# Side-chain swaps in a minibinder against FAM136A

The target is protein FAM136A from Digenea, possibly a single domain of it.

Target sequence: MQQNYQKTVEDAMTQLDKDYLRKMQAAYFSCGVKCCEDQSLSSSEVQRCIERCEAPINKAHSFMQNELTAFQNRLQQCSAECSNRARDSLKSDPTDEEVKKAQRQAFDCSKNCLESHLTKGLPALVDRLRSQLKKLKSDQCKIVQ

Starting binder: MPFFSSDYYKKAIIAQILSSAKAILEQLAFIYPDLKDEIKEMLEDLIKVAKDSGAPDEVIDKLKSLLEKVEKN

Here is the predicted structure of the unmutated complex.
Amino acid sequence: MQQNYQKTVEDAMTQLDKDYLRKMQAAYFSCGVKCCEDQSLSSSEVQRCIERCEAPINKAHSFMQNELTAFQNRLQQCSAECSNRARDSLKSDPTDEEVKKAQRQAFDCSKNCLESHLTKGLPALVDRLRSQLKKLKSDQCKIVQ
Amino acid sequence: MPFFSSDYYKKAIIAQILSSAKAILEQLAFIYPDLKDEIKEMLEDLIKVAKDSGAPDEVIDKLKSLLEKVEKN
């Protein structure tokens, strides 16, 4: 199960690169070359021109990083809640058997957090990335044309 | 931005996902020594995924170090 969804995510990341990121990177470089070739621009005007060219790819990278950070935070919160619930289920002076049962419960909860985020959360993340990268690429075409 | 490439960004994403999974497995291994065989199996699967995904060697080495730590407990 774990191997299937990871292969699917790797293939999806490769496709996002081919369809959007690499094309947006190429458009940024082409746009920047035009900025540098424009002999009518001052040095500071060239810099601002290049910064406009870079904005769409910077937005794409920032969105992807923010989504990854949010995914990591949700997974970490899920696992931390498992440990907290198990600890809170124990009263003062628990028996060894009660402690062992709570530990198994916390382990199963954390395992489910990991499996759920990797099997459902990652495909959902990929879908959000695809949708936003498509929009950002479209917006780039309007800016750099 | 001078070192940005499509392969670099893809590897960074994979590395972040694998690091999140490693952190969870490390926590589980610390809390549940009686379940080390199941955690070992999950770590072995994660290492295989990391290798197949082209993850940075640093990430793979960290996963292998955690696996060794779990095996000793």

All structures and changes in binding described here are computed, not measured.

## Design 1: M1F/L28M/I39K/D45F

Binder M1 rests on target Y28, L28 on target F107 and S110, and I39 on target F107. D45 has no regular partner.

The variant's predicted hold on the target is weaker, so the starting binder remains the baseline. No reliable pose emerges. Lysine may suit the aromatic target F107 poorly, but no swap can be singled out.

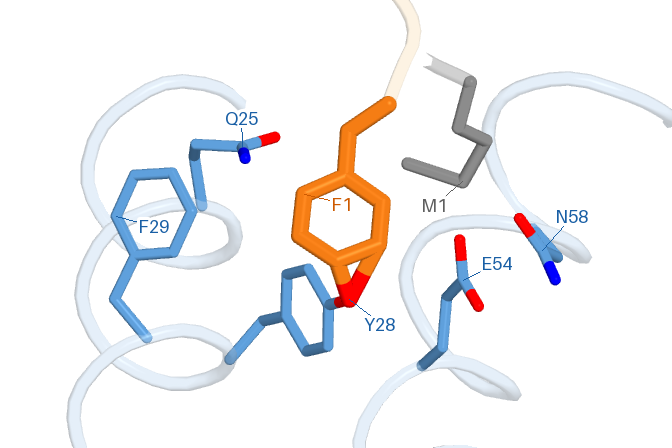
M1F near target Y28, F29 and E54, with the old side chain gray, the new one orange and target residues blue. Throughout, dashed lines are the polar contacts of just the one model drawn; the text goes by what most predictions agree on, which may be fewer bonds.

## Design 2: L35E

Binder L35, in the loop after helix 1, lies against target R104 and F107.

This is likely a far better binder, and it becomes the baseline. Glutamate keeps both contacts and adds a salt bridge to target R104. The gain could come from pairing those charges or from removing a greasy side chain beside the arginine.

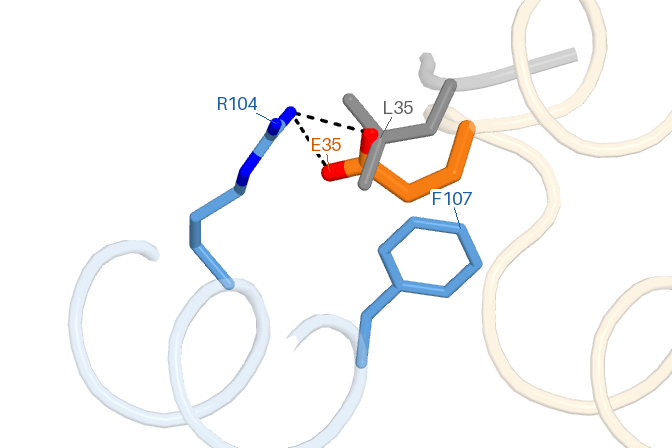
L35E with target R104 and F107.

## Design 3: S6G/A12E/Q16T

In binder helix 1, S6 grazes target D17 and R22, A12 has no partner, and Q16 hydrogen-bonds to target Q65 and touches L68.

Engagement with the target likely intensifies, and all three swaps are carried forward. The G6 backbone hydrogen-bonds to target D17, E12 takes over the bond to target Q65, and T16 sits against target L68 and Q72. Binder Y8 also gains a bond to target H61. Smaller side chains may let the helix settle closer, though the credit cannot be divided.

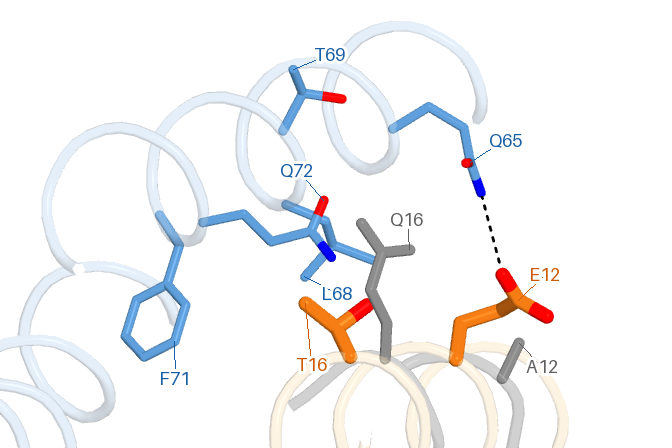
Q16T and A12E near target Q65, L68 and Q72.

## Design 4: E12L/I13W/S20K/I24M

Along binder helix 1, E12 bonds to target Q65, I13 meets target V9, M13 and M64, S20 skims target Q72 and L75, and I24 touches target L75 and Q76.

The baseline is expected to remain the better binder and is kept. W13 reaches target L125 and L129, K20 bonds to target Q76, and M24 extends to target L114. However, the bonds to target Q65 from position 12 and to target H61 from Y8 disappear. The added bulk may unseat the helix.

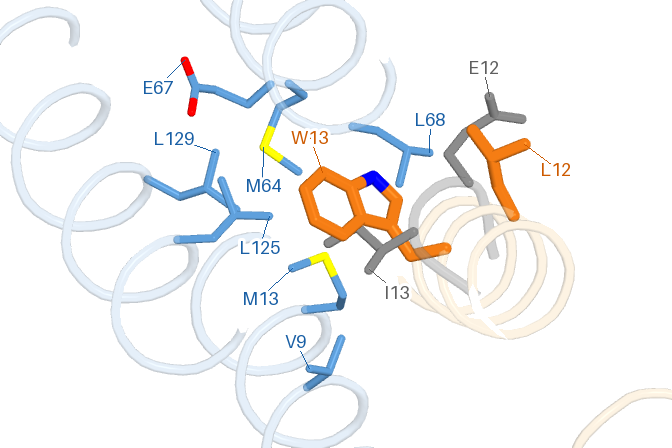
I13W and E12L near target M13, L68, L125 and L129.

## Design 5: Y9H/I17E/L25V/E35L

Binder Y9 nestles among target M13, L21, M64 and L129 and hydrogen-bonds to the target backbone at A60 and H61. I17 touches target Y5, L118 and L122, L25 brushes target L114, and E35 pairs with target R104.

With these swaps, binding is presumably much reduced, and the baseline stands. H9 only grazes target D17, E17 retains just target L122, V25 loses contact, and L35 gives up the salt bridge. Vacating the tyrosine's pocket and putting a charge beside leucine are both plausible costs.

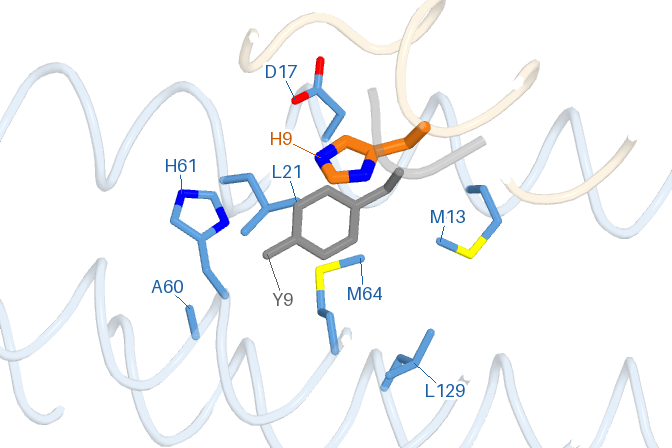
Y9H among target M13, L21, H61, M64 and L129.

## Design 6: D45F

Binder D45, in helix 2, makes only glancing contact with target M1.

The modelled hold on the target is far weaker, and the swap is dropped. F45 leans on target M1, while binder I14 and M42 lose target Q6 and K111, respectively. The ring may disturb the fit, but these modest changes do not explain so large a loss.

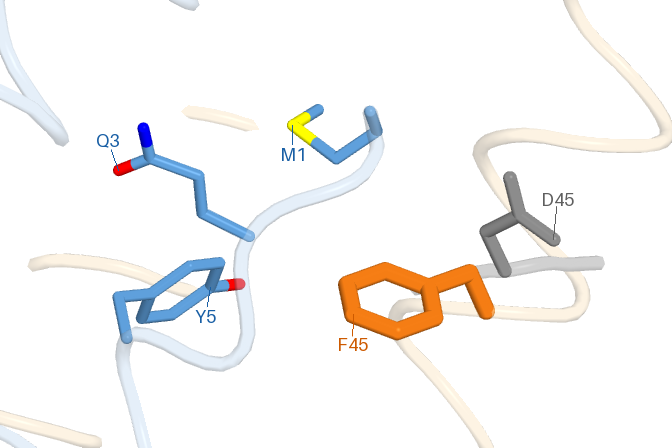
D45F near target M1, Q3 and Y5.

## Design 7: A21L

Binder A21, in helix 1, touches target L114.

This binder is likely on par with the baseline, which stays. Leucine keeps target L114 and adds target M1, while binder I17 loses target L118. There seems to be room for a larger nonpolar group, with no net benefit.

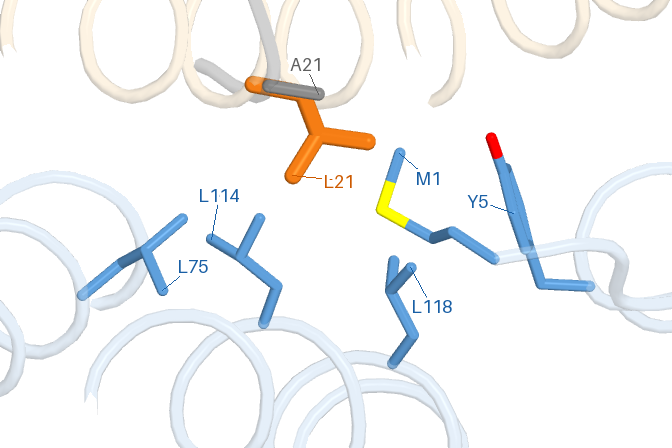
A21L near target M1, L114 and L118.

## Design 8: E35A

Binder E35 forms the salt bridge to target R104 and touches F107.

Engagement likely remains steady, and E35 is retained. Alanine contacts only target F107, while binder Y32 picks up target R104. The salt bridge therefore looks dispensable, and the gain in design 2 may owe more to removing leucine.

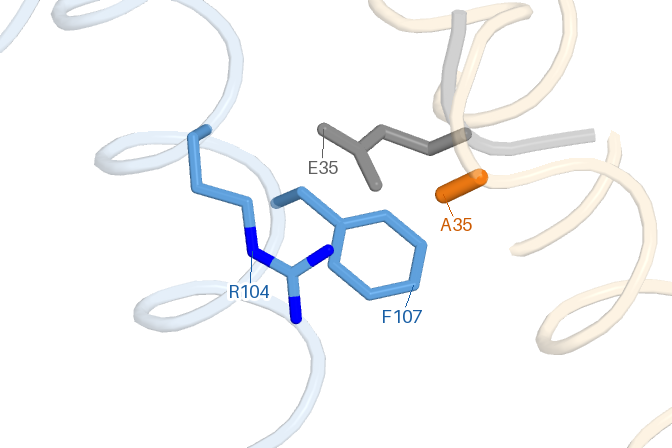
E35A with target R104 and F107.

## Design 9: K10G/S20A/K48E

Binder K10 lies along target E10 and M13, S20 skims target Q72 and L75, and K48 has no regular partner.

The baseline is predicted to bind better than this variant and stays. Contacts at positions 20 and 48 are unchanged, but G10 hardly reaches the target, and binder Y9 loses target L129 and its bond to A60. Glycine is the likeliest cause, since it removes a contacting side chain and can loosen a helix.

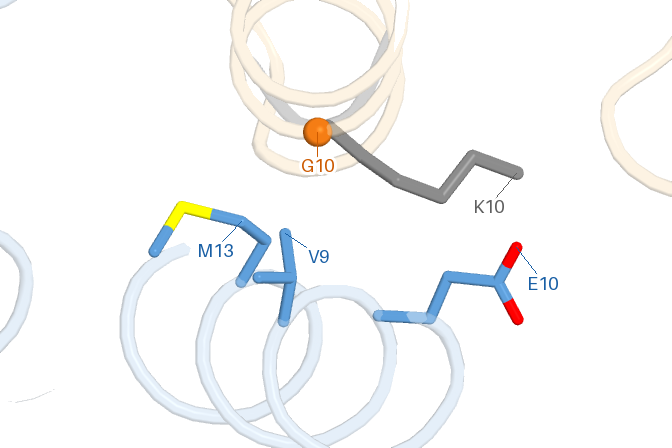
K10G near target V9, E10 and M13.

## Design 10: E12A/I17Q/E35D

Binder E12 bonds to target Q65, I17 sits against target Y5, L118 and L122, and E35 pairs with target R104.

With these swaps, predicted binding is sharply reduced, so none is kept. No dependable pose is available to inspect. As in design 5, a polar residue at position 17 may be ill suited to the target's leucines, but neither design isolates it.

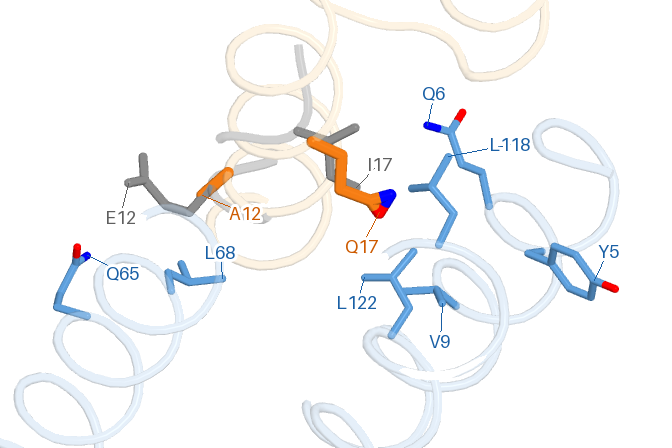
I17Q and E12A near target Y5, Q65, L118 and L122.

## Design 11: M1Y/I17L/Y32F/V49I

Binder M1 touches target Y28, E54 and I57, and I17 touches target Y5, L118 and L122. Y32 bonds to target S83 and rests on Q103, A106 and F107. V49 meets target Y5 and Q6.

The computed hold is weaker, and the baseline is unchanged. Y1 makes only slight contact, L17 trades target Y5 for F71, and I49 trades target Q6 for Q2. F32 keeps its packing but lacks the hydroxyl that reaches target S83. Several small losses may add up.

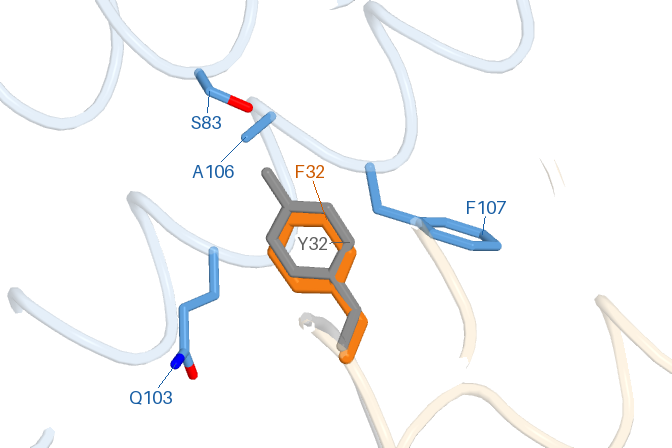
Y32F with target S83, Q103, A106 and F107.

## Design 12: P2N/I17A/I31L/E38I

Binder P2 and I31 have no regular partners, and I17 touches target Y5, L118 and L122. E38, in helix 2, forms salt bridges with target R104 and K111 and touches F107.

This is likely a better binder, and it becomes the baseline. N2 hydrogen-bonds to target E54 and N58, and I38 lies against target F107 and K111. A17 only skims its neighbours, and L31 remains out of contact. The new bonds or the nonpolar cover may help, although neither is tested alone. Position 17 apparently does not need bulk.

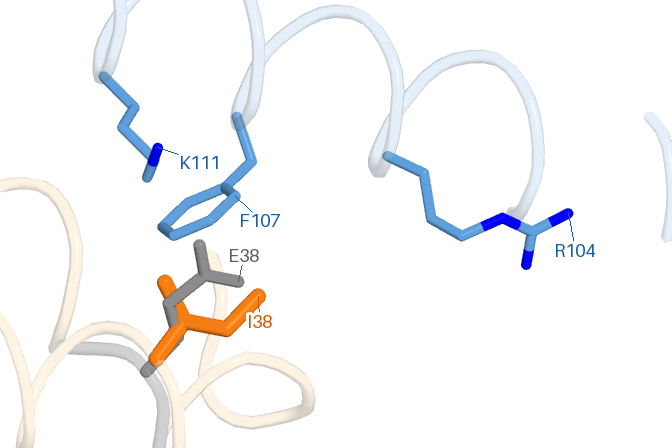
E38I with target R104, F107 and K111.

## Design 13: F4A/I14V/L25T/K48R

Binder F4 rests on target I57 and H61, I14 on target Q6 and V9, and L25 on target L114. K48 grazes target Q3.

Engagement likely fades, and the swaps are discarded. None of the new residues holds a contact, the pose shifts, and binder N2 loses its bonds. Shrinking several nonpolar side chains together probably removes support along the interface.

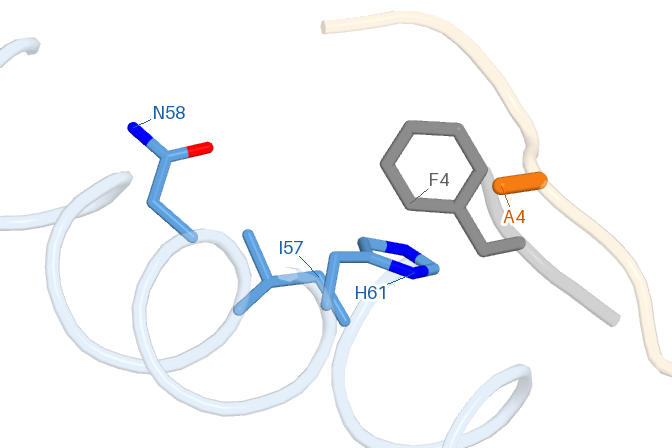
F4A near target I57, N58 and H61.

## Design 14: S20A/K48E/K72N

Binder S20 brushes target F71, Q72 and L75, K48 brushes target Q3, and K72, in helix 3, has no partner.

This variant is expected to match the baseline, which is kept. The swapped positions remain peripheral. Binder N2 loses its bonds while F4 gains target L21, M24 and Q25, suggesting that the binder's N-terminus has alternative placements. The tolerance of S20A and K48E also strengthens the case against K10G in design 9.

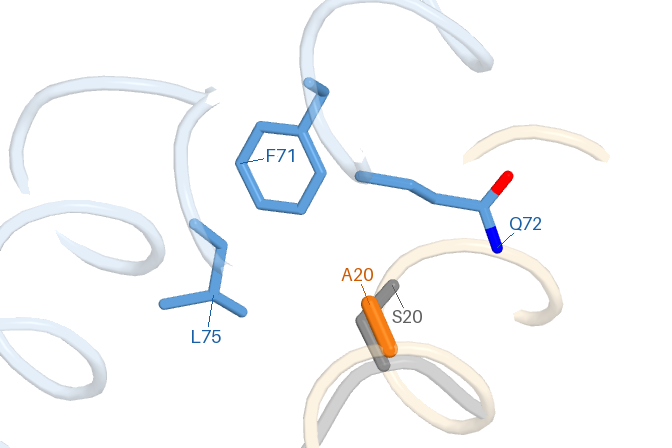
S20A near target F71, Q72 and L75.

## Design 15: I14M/K22H/L28M

Binder I14 touches target Q6 and V9, L28 touches target F107 and S110, and K22 makes no lasting contact.

With these swaps, binding is presumably maintained, and the baseline stays. Both methionines keep the old contacts, with M14 adding target Y5 and M28 adding target K111. H22 has no partner. Flexible nonpolar chains seem to be adequate substitutes here.

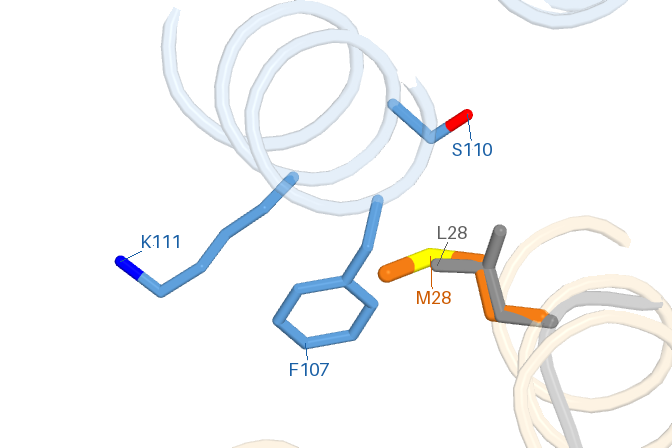
L28M with target F107, S110 and K111.

## Design 16: F3P/I14M/I38E

Binder F3 leans on target Q25, I14 on target Q6 and V9, and I38 on target F107 and K111.

The predicted hold is essentially unchanged, so the baseline remains. P3 only grazes target H61, and M14 again adds target Y5. E38 restores the salt bridges to target R104 and K111 but sits near the like charge of target D108, which may offset them. Either charged or nonpolar contact appears workable at position 38.

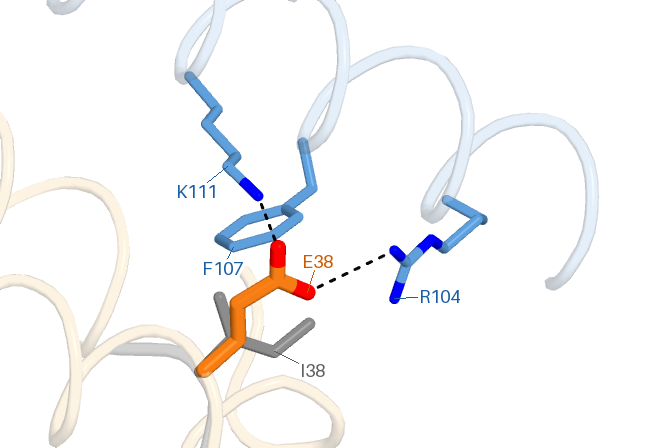
I38E with target R104, F107 and K111.

## Design 17: K48E

Binder K48, in helix 2, just reaches target Q3.

The variant likely binds on par with the baseline and is not adopted. E48 has no regular partner, and reversing the charge probably matters little this far toward the interface's edge.

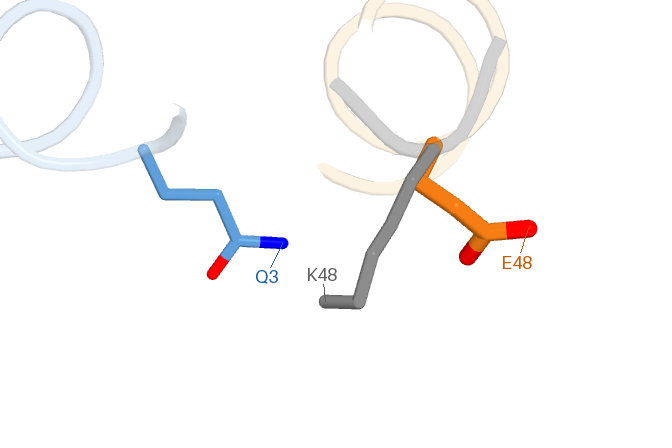
K48E near target Q3.

## Design 18: S19G/L25V/L28I/S53Q

Binder S19 skims target Q72, L25 touches target L114, L28 touches target F107 and S110, and S53 touches target Q6.

Engagement likely fades steeply, and the baseline is retained. The binder adopts a different pose: G19 loses contact, V25 moves to target F107, I28 moves to target Q103, and Q53 bonds to target Q6 and reaches L114 and L118. Glycine and beta-branched residues favor helices less than the residues they replace, which may compromise helix 1.

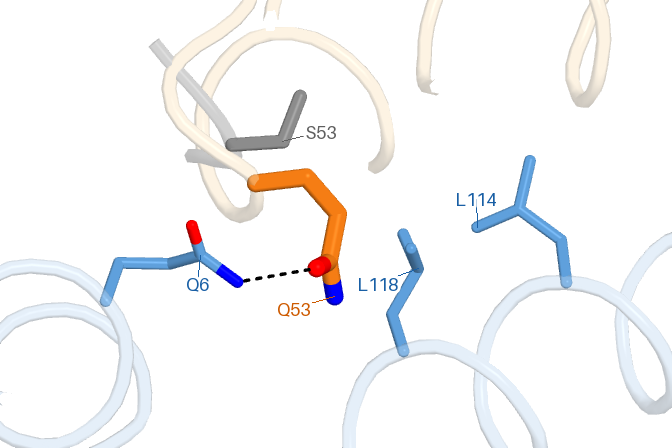
S53Q with target Q6, L114 and L118, the old binder superimposed on the new pose.

## What the predictions favor

The best binder overall is design 12, carrying P2N/S6G/A12E/Q16T/I17A/I31L/L35E/E38I. It is predicted to bind far better than the start, with a confidently modelled interface.

Final binder: MNFFSGDYYKKEIIATALSSAKAILEQLAFLYPDEKDIIKEMLEDLIKVAKDSGAPDEVIDKLKSLLEKVEKN

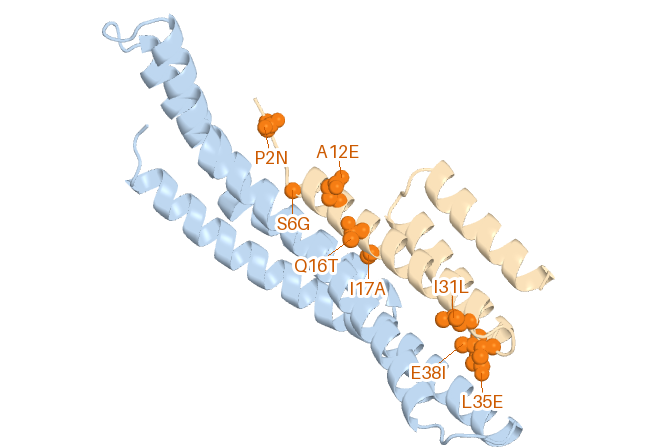
The final complex, with the target pale blue, the binder pale orange and side chains that differ from the start as orange spheres.

The predictions favor a largely nonpolar face on binder helix 1, though most evidence comes from combined swaps. Tyrosine at binder position 9 fills the pocket by target M13, L21, M64 and L129 while bonding to the backbone. Binder F4 and Y8 cover target H61, and medium-sized nonpolar residues at 13 and 14 meet target V9. Binder I24 and L25 cover target L114, while L28, Y32 and I39 gather around target F107.

Other binder positions allow more choice. Position 17 accepts alanine, 35 favors glutamate or alanine over leucine, and 38 takes isoleucine or glutamate. Positions 20, 21 and 48 tolerate some change, and neither extra contacts nor salt bridges guarantee a predicted gain.

The clearest swap to avoid is phenylalanine at binder position 45. The predictions also argue, less directly, against polar residues at 17, glycine in the middle of helix 1, added bulk around 13, and shrinking the side chains at 4, 9 and 25.